# Notebook: Substitutions in a Nanobody Against a Methanospirillum DNA-Binding Protein

The target was a DNA-binding protein from Methanospirillum; the sequence used may be one domain of it. The binder was a nanobody, a single antibody domain that recognizes its target mainly through three loops, CDR1 to CDR3. Structures and binding outcomes alike were computed, not measured, and no experiment has yet tested them.

Target sequence: MSAEEESAALIRLGHDDLIAAKILFEKDGPSSIICFHAQQTVEKGLKAVLIRKGTPIRKIHDLVELTELIQDLSLTLPVDGDMVALLNLYAVKARYDDTITDTLSPEEAIEIAKKVIEWSELVTFNH

Starting nanobody: DVQLQASGGGSVQAGGSLRLSCVASQNLSSNYVLGWYRQVPGSQRERVALILGDYTYYAGSVEGRFTISRDNAKNSIYLQMNNLKPEDSAVYYCRALNPNDYWGQGTQVTVSS

Predicted complex (target, then binder):
């Protein structure tokens, strides 16, 4: 599969994850699962850009590492890369403690994911 | 409302060590992304190290030489910097993010050949 074909497939799968997150949010689904799909949207979008630009990414699942690779290409993310990295907490680390008042909401996670996948699509197909 | 006070910078010879400290004005919960960043004039601020719970991250250029840690009792985070190189010279900033975004004022690190 060519880099162009692989990147296009990741963009499509990323949009599927965004759709899943939005449906779960509309149905008052579990926040952890909504944020998992938001993280998957972002991961696939960033990978699509990196593959299209010829960067080896192998089995990278860490959003911190993926956002660093994007910066190394001198590309500007549409959101702060460390805000993107907070999605790792929702997807792969323990959930926030219920006593924490400054937490990323599922709605904010969806908004980050939407901005990233739309940006990734533009960069991948309009380079 | 969280204020971060960075300290510990200074001038050292290449191969030397420094320990940066960042004290928060109030408790930092385990859900904050805590980090150190650095900036050379005219360049974008770059990520150096992050800590979130048991998760740690290091930029490739500092991996194996720098160690981030936290002390919850002192509301502090630290950056131990060993085997310093001239390219490590920068203003170092600490940050606390959840999702409110707080930055320290910076502390200058200068490494001479």
């Amino acid at each position: 599969m060519s880099a162009e074909e692989e990147s296009a497939a990741l963009i499509r799968l990323g949009h599927d994850d965004l759709i899943a997150a939005k449906i779960l949010f509309e149905k008052d689904g579990p926040s952890s699962i909504i944020c998992f799909h938001a993280q998957q949207t972002v991961e696939k979008g960033l990978k699509a850009v990196l593959i299209r630009k010829g960067t080896p990414i192998r089995k990278i699942h860490d959003l911190v590492e993926l956002t660093e690779l994007i910066q190394d290409l001198s590309l500007t993310l549409p959101v702060d890369g460390d805000m993107v990295a907070l999605l790792n907490l929702y997807a792969v680390k323990a959930r926030y403690d219920d006593t924490i008042t400054d937490t990323l909401s599922p709605e904010e996670a969806i908004e980050i994911a939407k901005k990233v996948i739309e940006w990734s699509e533009l960069v991948t197909f309009n380079h | 409302d969280v204020q971060l006070q960075a300290s510990g910078g200074g001038s050292v010879q290449a191969g030397g060590s420094l320990r940066l400290s960042c004290v928060a004005s109030q408790n930092l919960s385990s859900n904050y992304v805590l980090g150190w960043y650095r900036q050379v004039p005219g360049s974008q601020r770059e990520r150096v190290a992050l800590i979130l719970g048991d998760y740690t991250y290091y930029a490739g250029s500092v991996e194996g030489r720098f160690t981030i840690s936290r002390d919850n009792a002192k509301n502090s985070i630290y950056l131990q910097m060993n085997n310093l190189k001239p390219e490590d010279s920068a203003v170092y900033y600490c940050r606390a993010l959840n999702p409110n975004d707080y930055w320290g004022q910076g502390t200058q690190v200068t490494v001479s050949s």

Numbering is sequential along each chain, not an antibody scheme.

## The site

The nanobody was modeled against a largely helical surface of the target that mixes acidic and greasy residues. Target residues D62, E68, D80, D82 and D102 supply negative charge; V64, M83, L86, L89 and I100 supply nonpolar surface.

In the starting pose, binder R95 in CDR3 formed salt bridges with target D80 and D82, while R47 in the framework reached D82, T67 and the backbone of V64. Binder L50 and L52 in CDR2 packed on V64 and L89, and Y55 and Y57 hydrogen-bonded to D62 and E68. In CDR3, L97 packed on D82, M83 and L86, and P99 on M83, D102 and T103. In CDR1, V33 packed on L86. Binder D101 sat close to target D80, a pairing of like charges.

Each round below was compared with the working design, meaning the best design up to that point.

## Round 1

This round made two CDR2 substitutions together, L to G at position 50 and Y to M at position 57. Our model suggests that the pair hinders recognition of the target. In the working design, L50 packed on target V64, while Y57 packed on V64 and E68 and hydrogen-bonded to E68. The variant gave no reliable pose, so its new contacts are unknown. Glycine has no side chain to cover V64, and methionine cannot replace tyrosine's hydroxyl; either change may have contributed. The working design stayed as it was.

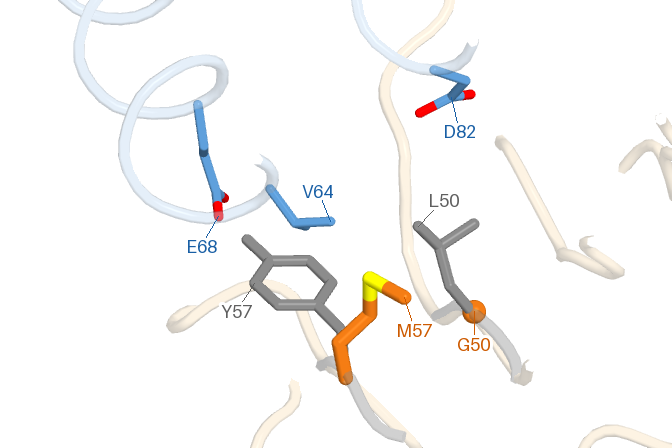
Close-up of L50G and Y57M laid onto the earlier design's pose, with the old side chains gray, the new ones orange, and target residues V64, E68 and D82 blue. Each close-up shows one of several predicted models, with close polar atoms joined by dashes; only those that persist from model to model count as bonds in the text.

## Round 2

The substitution was P to V at position 99, in CDR3. Per the run, it appears to compromise binding. P99 had packed on target M83, D102 and T103, and the model did not settle on a trustworthy placement for the valine variant. Valine is also nonpolar and similar in size, so greasiness alone was probably not what mattered; the proline's rigid ring may have been. The working design was unchanged.

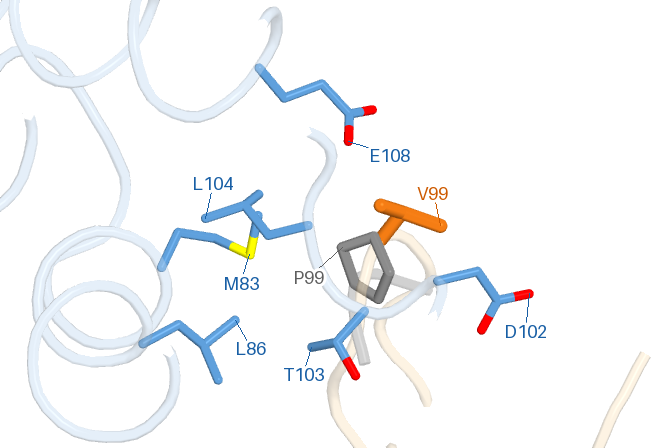
Close-up of P99V with target residues M83, L86, D102, T103, L104 and E108.

## Round 3

Position 50 in CDR2 was changed again, this time alone, from L to N. The L50N variant of this binder is predicted to be weaker than the working design. The leucine's contact was with target V64, a nonpolar side chain. No dependable pose emerged for the asparagine, but a polar amide is likely a poor partner for a valine. The substitution was not kept.

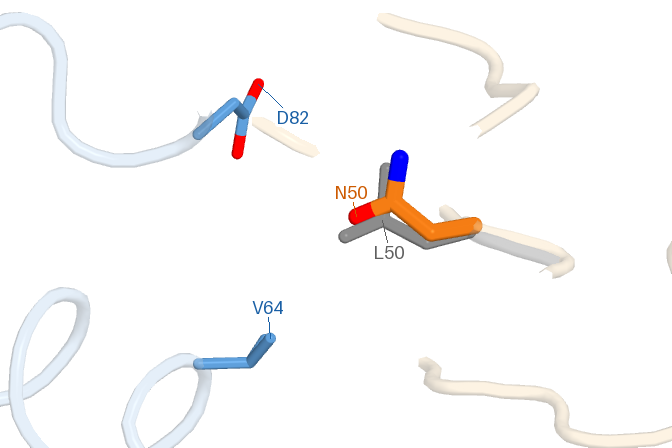
Close-up of L50N laid onto the earlier design's pose, with target residues V64 and D82.

## Round 4

The substitution was A to R at position 59, at the end of CDR2. The A59R variant looks, by prediction, like a far better binder than the working design. A59 had made almost no contact, only grazing target E68. The arginine formed salt bridges with both E68 and D72, a natural match of positive to negative charge and the likeliest source of the gain.

CDR1 also changed: the S30 side chain hydrogen-bonded to the backbone of target T99, the backbone of N31 hydrogen-bonded to Y90, and V33 packed on L89. Y55 lost its packing on V64. A59R was carried forward into the working design.

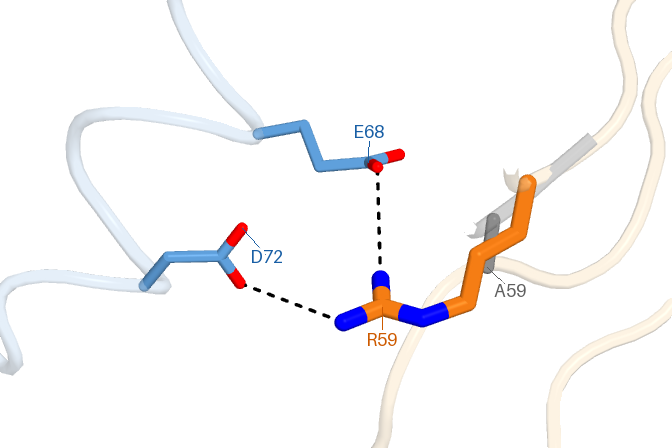
Close-up of A59R with target residues E68 and D72.

## Round 5

The substitution was L to I at position 97, in CDR3. Our model suggests that it strongly hinders recognition of the target. The leucine had packed on target D82, M83 and L86; the isoleucine kept the first two and lost L86. The two side chains are equally greasy but branch differently, so shape is the probable issue. The CDR1 contacts with T99, Y90 and L89 disappeared as well, although Y55 gained packing on D62 and V64. The working design kept its leucine.

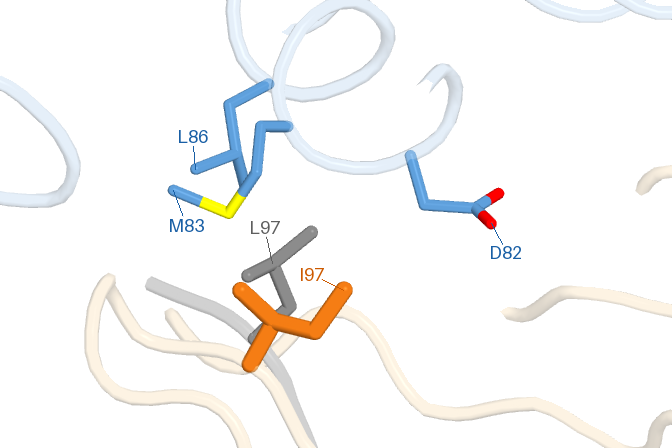
Close-up of L97I with target residues D82, M83 and L86.

## Round 6

The substitution was L to Y at position 52, in CDR2. Per the run, it appears to compromise binding severely. L52 had packed on target L89, Y90 and I100. The tyrosine still touched L89 but otherwise packed on K93, and S30 lost its hydrogen bond to the backbone of T99. A bulkier ring carrying a polar hydroxyl probably fits this greasy patch less well than leucine. L52 was retained.

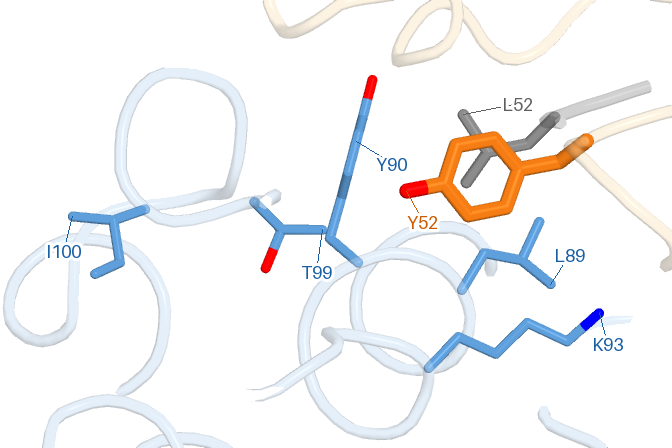
Close-up of L52Y with target residues L89, Y90, K93, T99 and I100.

## Round 7

Two CDR2 substitutions came together, Y to K at position 55 and R to A at position 59. The double variant is predicted to be about the same as the working design in binding. Y55 had hydrogen-bonded to target D62 and packed on L89 and K93; K55 formed a salt bridge with D62 instead. At position 59, the salt bridges with E68 and D72 vanished, and the alanine made no steady contact.

The new charge pair may have offset the lost ones, but the round cannot separate the two effects. The CDR1 contacts with T99, Y90 and L89 were lost, while L52 gained packing on A85 and N88 and Y57 gained a hydrogen bond to D62. The working design, with Y55 and R59, was not replaced.

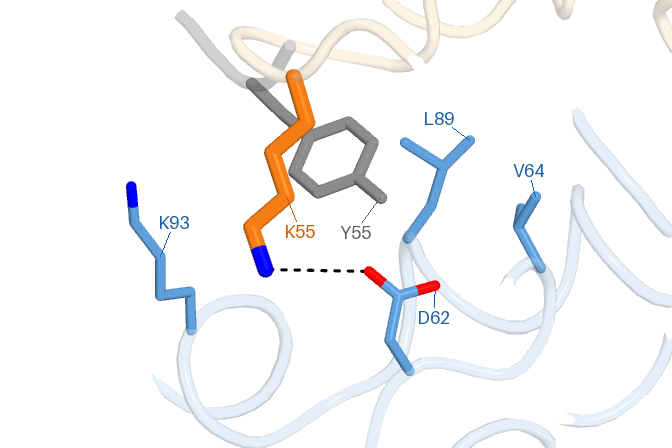
Close-up of Y55K with target residues D62, V64, L89 and K93.

## Round 8

Two more CDR2 substitutions were made together, G to A at position 53 and Y to K at position 55. The double variant looks, by prediction, like a better binder than the working design. K55 again replaced a hydrogen bond to target D62 with a salt bridge, this time with R59 still present. Position 53 made only glancing contact either way, with D97 before and L89 after.

The nanobody shifted on the target: the CDR1 contacts with T99, Y90 and L89 went, while V33 packed on D82 and Y57 both packed on and hydrogen-bonded to D62. The lysine's charge pairing is a plausible reason for the gain, but G53A was never tested apart from it. Both substitutions joined the working design.

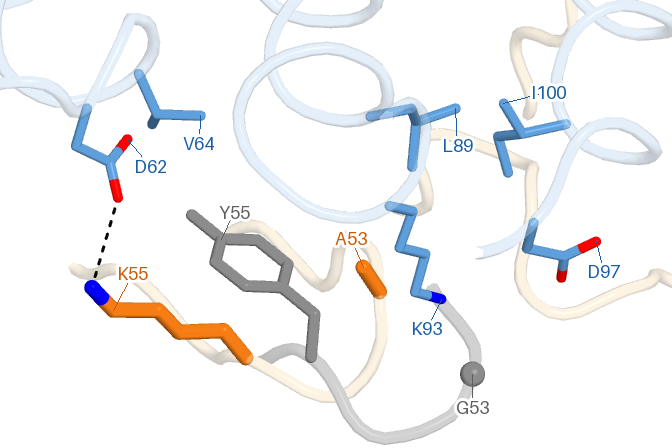
Close-up of G53A and Y55K with target residues D62, V64, L89, K93, D97 and I100.

## Round 9

Position 99 in CDR3 was changed from P to G. Our model suggests that this hinders recognition of the target. In the shifted pose P99 packed on target M83 and L104; the glycine only skimmed M83, L86, T103 and L104. Removing the side chain removes nonpolar surface and adds flexibility, and either could explain the loss. The proline stayed.

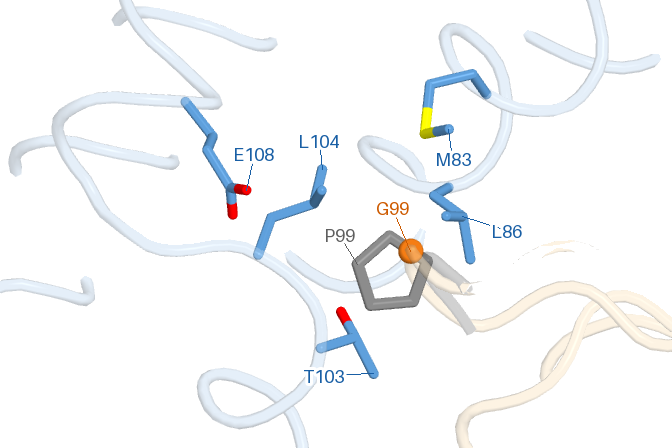
Close-up of P99G with target residues M83, L86, T103, L104 and E108.

## Round 10

This round paired L to Y at position 52 with R to N at position 59, both in CDR2. Per the run, the pair appears to compromise binding by a large margin. L52 had packed on target L89, and R59 had held a salt bridge with D72. The model offered no credible pose for the variant. Asparagine has no charge to pair with D72, and tyrosine had already fared badly at 52, but the shares of blame are unresolved. Neither substitution was adopted.

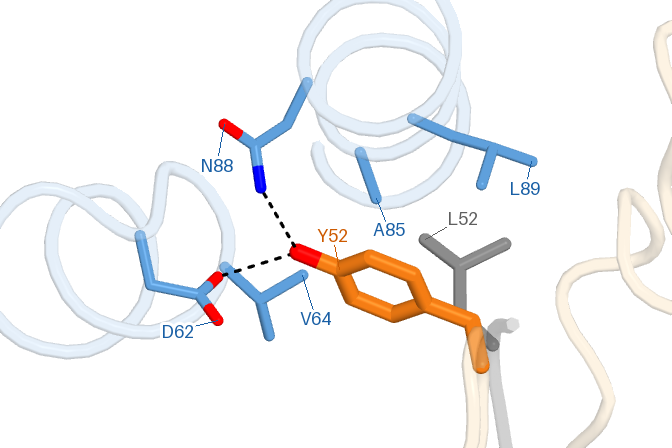
Close-up of L52Y with target residues D62, V64, A85, N88 and L89.

## Round 11

The substitution was R to N at position 95, in CDR3. The R95N variant of this binder is predicted to be much weaker than the working design. R95 had formed salt bridges with target D80 and D82. Asparagine is shorter and uncharged, so it cannot replace them, which probably accounts for the loss. The variant's own pose was too uncertain to read. R95 was kept.

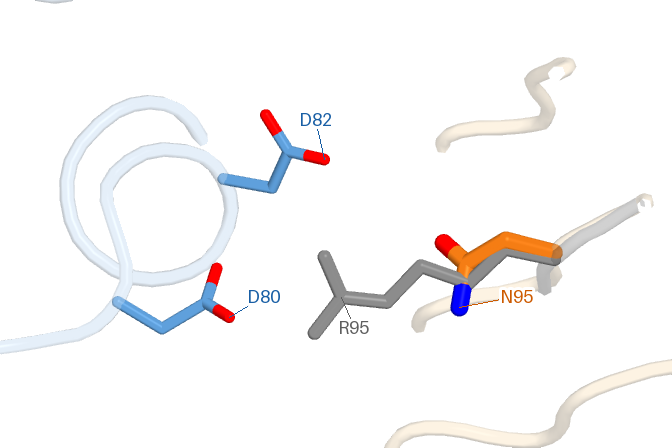
Close-up of R95N laid onto the earlier design's pose, with target residues D80 and D82.

## Round 12

The round combined L to T at position 50, in CDR2, with N to Q at position 98, in CDR3. The double variant looks, by prediction, like a worse binder than the working design. The listed contacts do not explain why. T50 still packed on target V64, and Q98 still packed on T103. The backbone of R47 gained a hydrogen bond to Q71, L52 gained packing on V64, and D101 moved away from the like-charged D80. Threonine does offer V64 less nonpolar surface than leucine, a possible but unproven factor. The working design was unchanged.

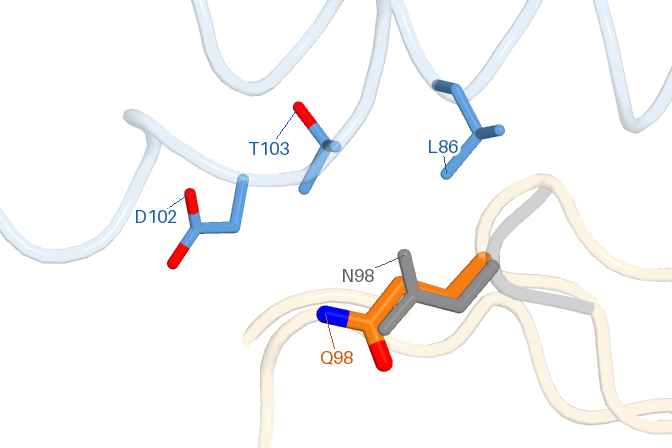
Close-up of N98Q with target residues L86, D102 and T103.

## Round 13

Two CDR3 substitutions were combined, L to P at position 97 and P to A at position 99. Our model suggests that together they strongly hinder recognition of the target. P97 kept only the contact with target D82, losing M83 and L86, and A99 lost the steady packing on M83 and L104. N98 moved onto M83 and L86, and V33 lost D82. Less nonpolar contact from both positions is the likely problem, though their effects cannot be divided. Both original residues remained.

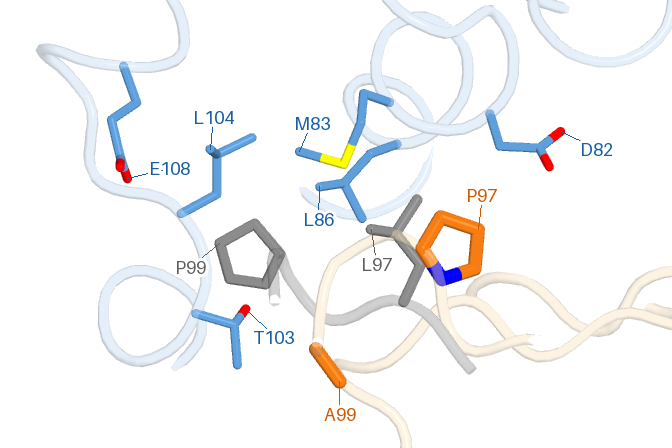
Close-up of L97P and P99A with target residues D82, M83, L86, T103, L104 and E108.

## Round 14

The substitutions were Y to L at position 57, in CDR2, and R to M at position 95, in CDR3. Per the run, the pair appears to compromise binding heavily. Y57 had hydrogen-bonded to target D62 and packed on D62 and V64; R95 had its salt bridges with D80 and D82. Neither replacement can make those polar contacts through its side chain, a probable cause, but no firm pose was available to check. The working design kept Y57 and R95.

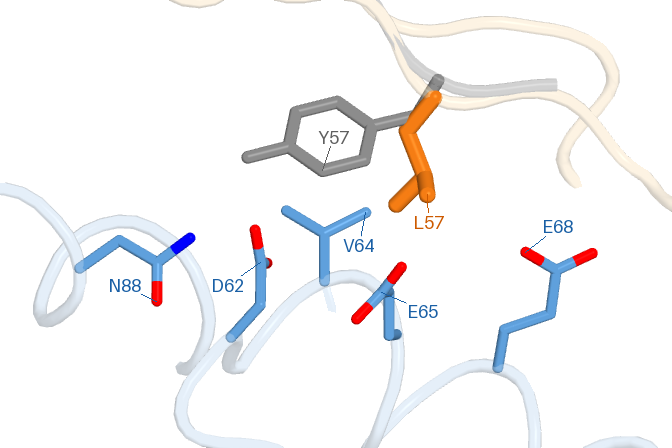
Close-up of Y57L laid onto the earlier design's pose, with target residues D62, V64, E65, E68 and N88.

## Round 15

Two CDR1 substitutions were made together, S to I at position 30 and V to L at position 33. The double variant of this binder is predicted to be stronger than the working design. The contacts explain this only in part. Position 30 made no steady contact before or after, and L33 packed on the same target residues as V33, D82 and L86. The one listed gain was a hydrogen bond from the N31 side chain to the backbone of T99. Leucine's larger nonpolar surface may also help, but the two substitutions were never separated. Both were carried forward.

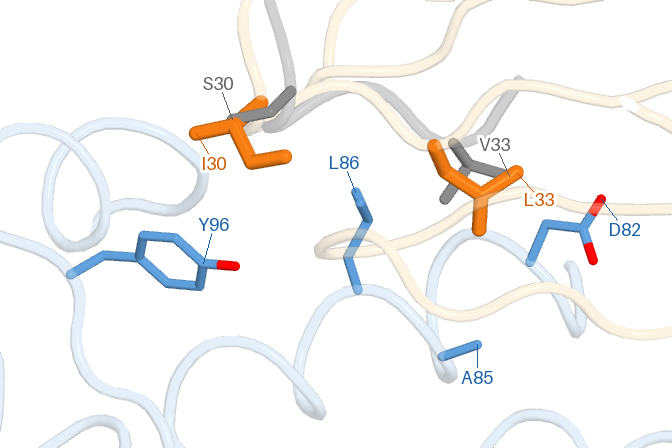
Close-up of S30I and V33L with target residues D82, A85, L86 and Y96.

## Round 16

The round paired L to Y at position 52, in CDR2, with R to W at position 95, in CDR3. The double variant looks, by prediction, like a far worse binder than the working design. L52 had packed on target L86, N88 and L89, and R95 had bridged D80 and D82. Tryptophan is large but uncharged, so it cannot restore those salt bridges. The pose was unresolved, and the loss cannot be apportioned. The working design stood.

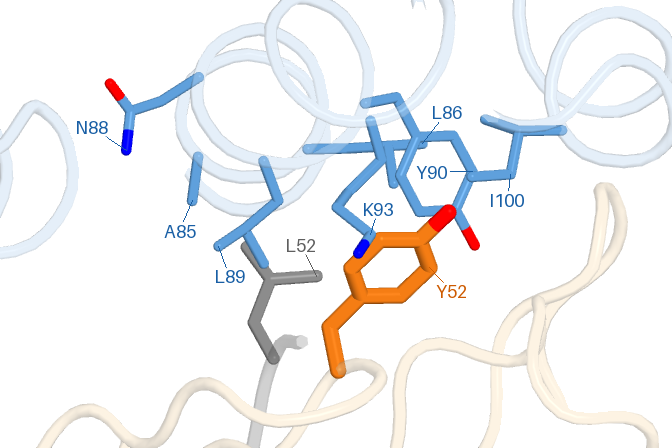
Close-up of L52Y with target residues A85, L86, N88, L89, Y90, K93 and I100.

## The final design

The best design overall was the one reached in round 15. It carries S30I, V33L, G53A, Y55K and A59R, and is predicted to bind far better than the starting nanobody.

Final nanobody: DVQLQASGGGSVQAGGSLRLSCVASQNLSINYLLGWYRQVPGSQRERVALILADKTYYRGSVEGRFTISRDNAKNSIYLQMNNLKPEDSAVYYCRALNPNDYWGQGTQVTVSS

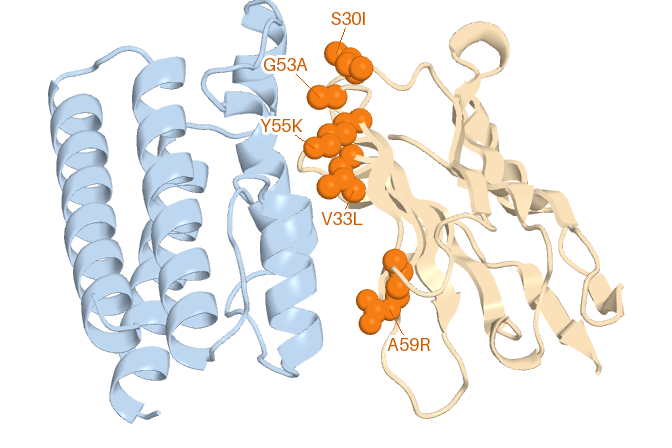
The whole final complex, with the target pale blue, the binder pale orange, and the side chains that differ from the start shown as orange spheres.

## What this target wants from a binder

The predictions favor positive charge facing the target's acidic residues. R95 is the clearest case: asparagine alone was costly, and methionine and tryptophan each appeared in much weaker pairs. R59, pairing with E68 and D72, brought a large predicted gain by itself. K55, pairing with D62, appeared in one neutral and one improved variant, always with a second substitution. R47 also reaches acidic residues, E68 and D82, but was never varied.

Between those charges, the predictions favor well-shaped nonpolar side chains. Leucine is preferred at 97, where isoleucine alone was much worse, and at 52, where tyrosine failed alone and in two pairs. At 50, asparagine alone was worse, and the pairs containing glycine or threonine were worse too. Proline is preferred at 99 over valine or glycine. Tyrosine looks useful at 57, although it was only ever replaced alongside another residue.

In CDR1, isoleucine at 30 with leucine at 33 is favored as a pair. What to avoid is removing charge opposite the acidic residues, or trading the greasy contacts for polar, smaller or differently shaped groups. D101, still close to the like-charged D80, remains an untested position.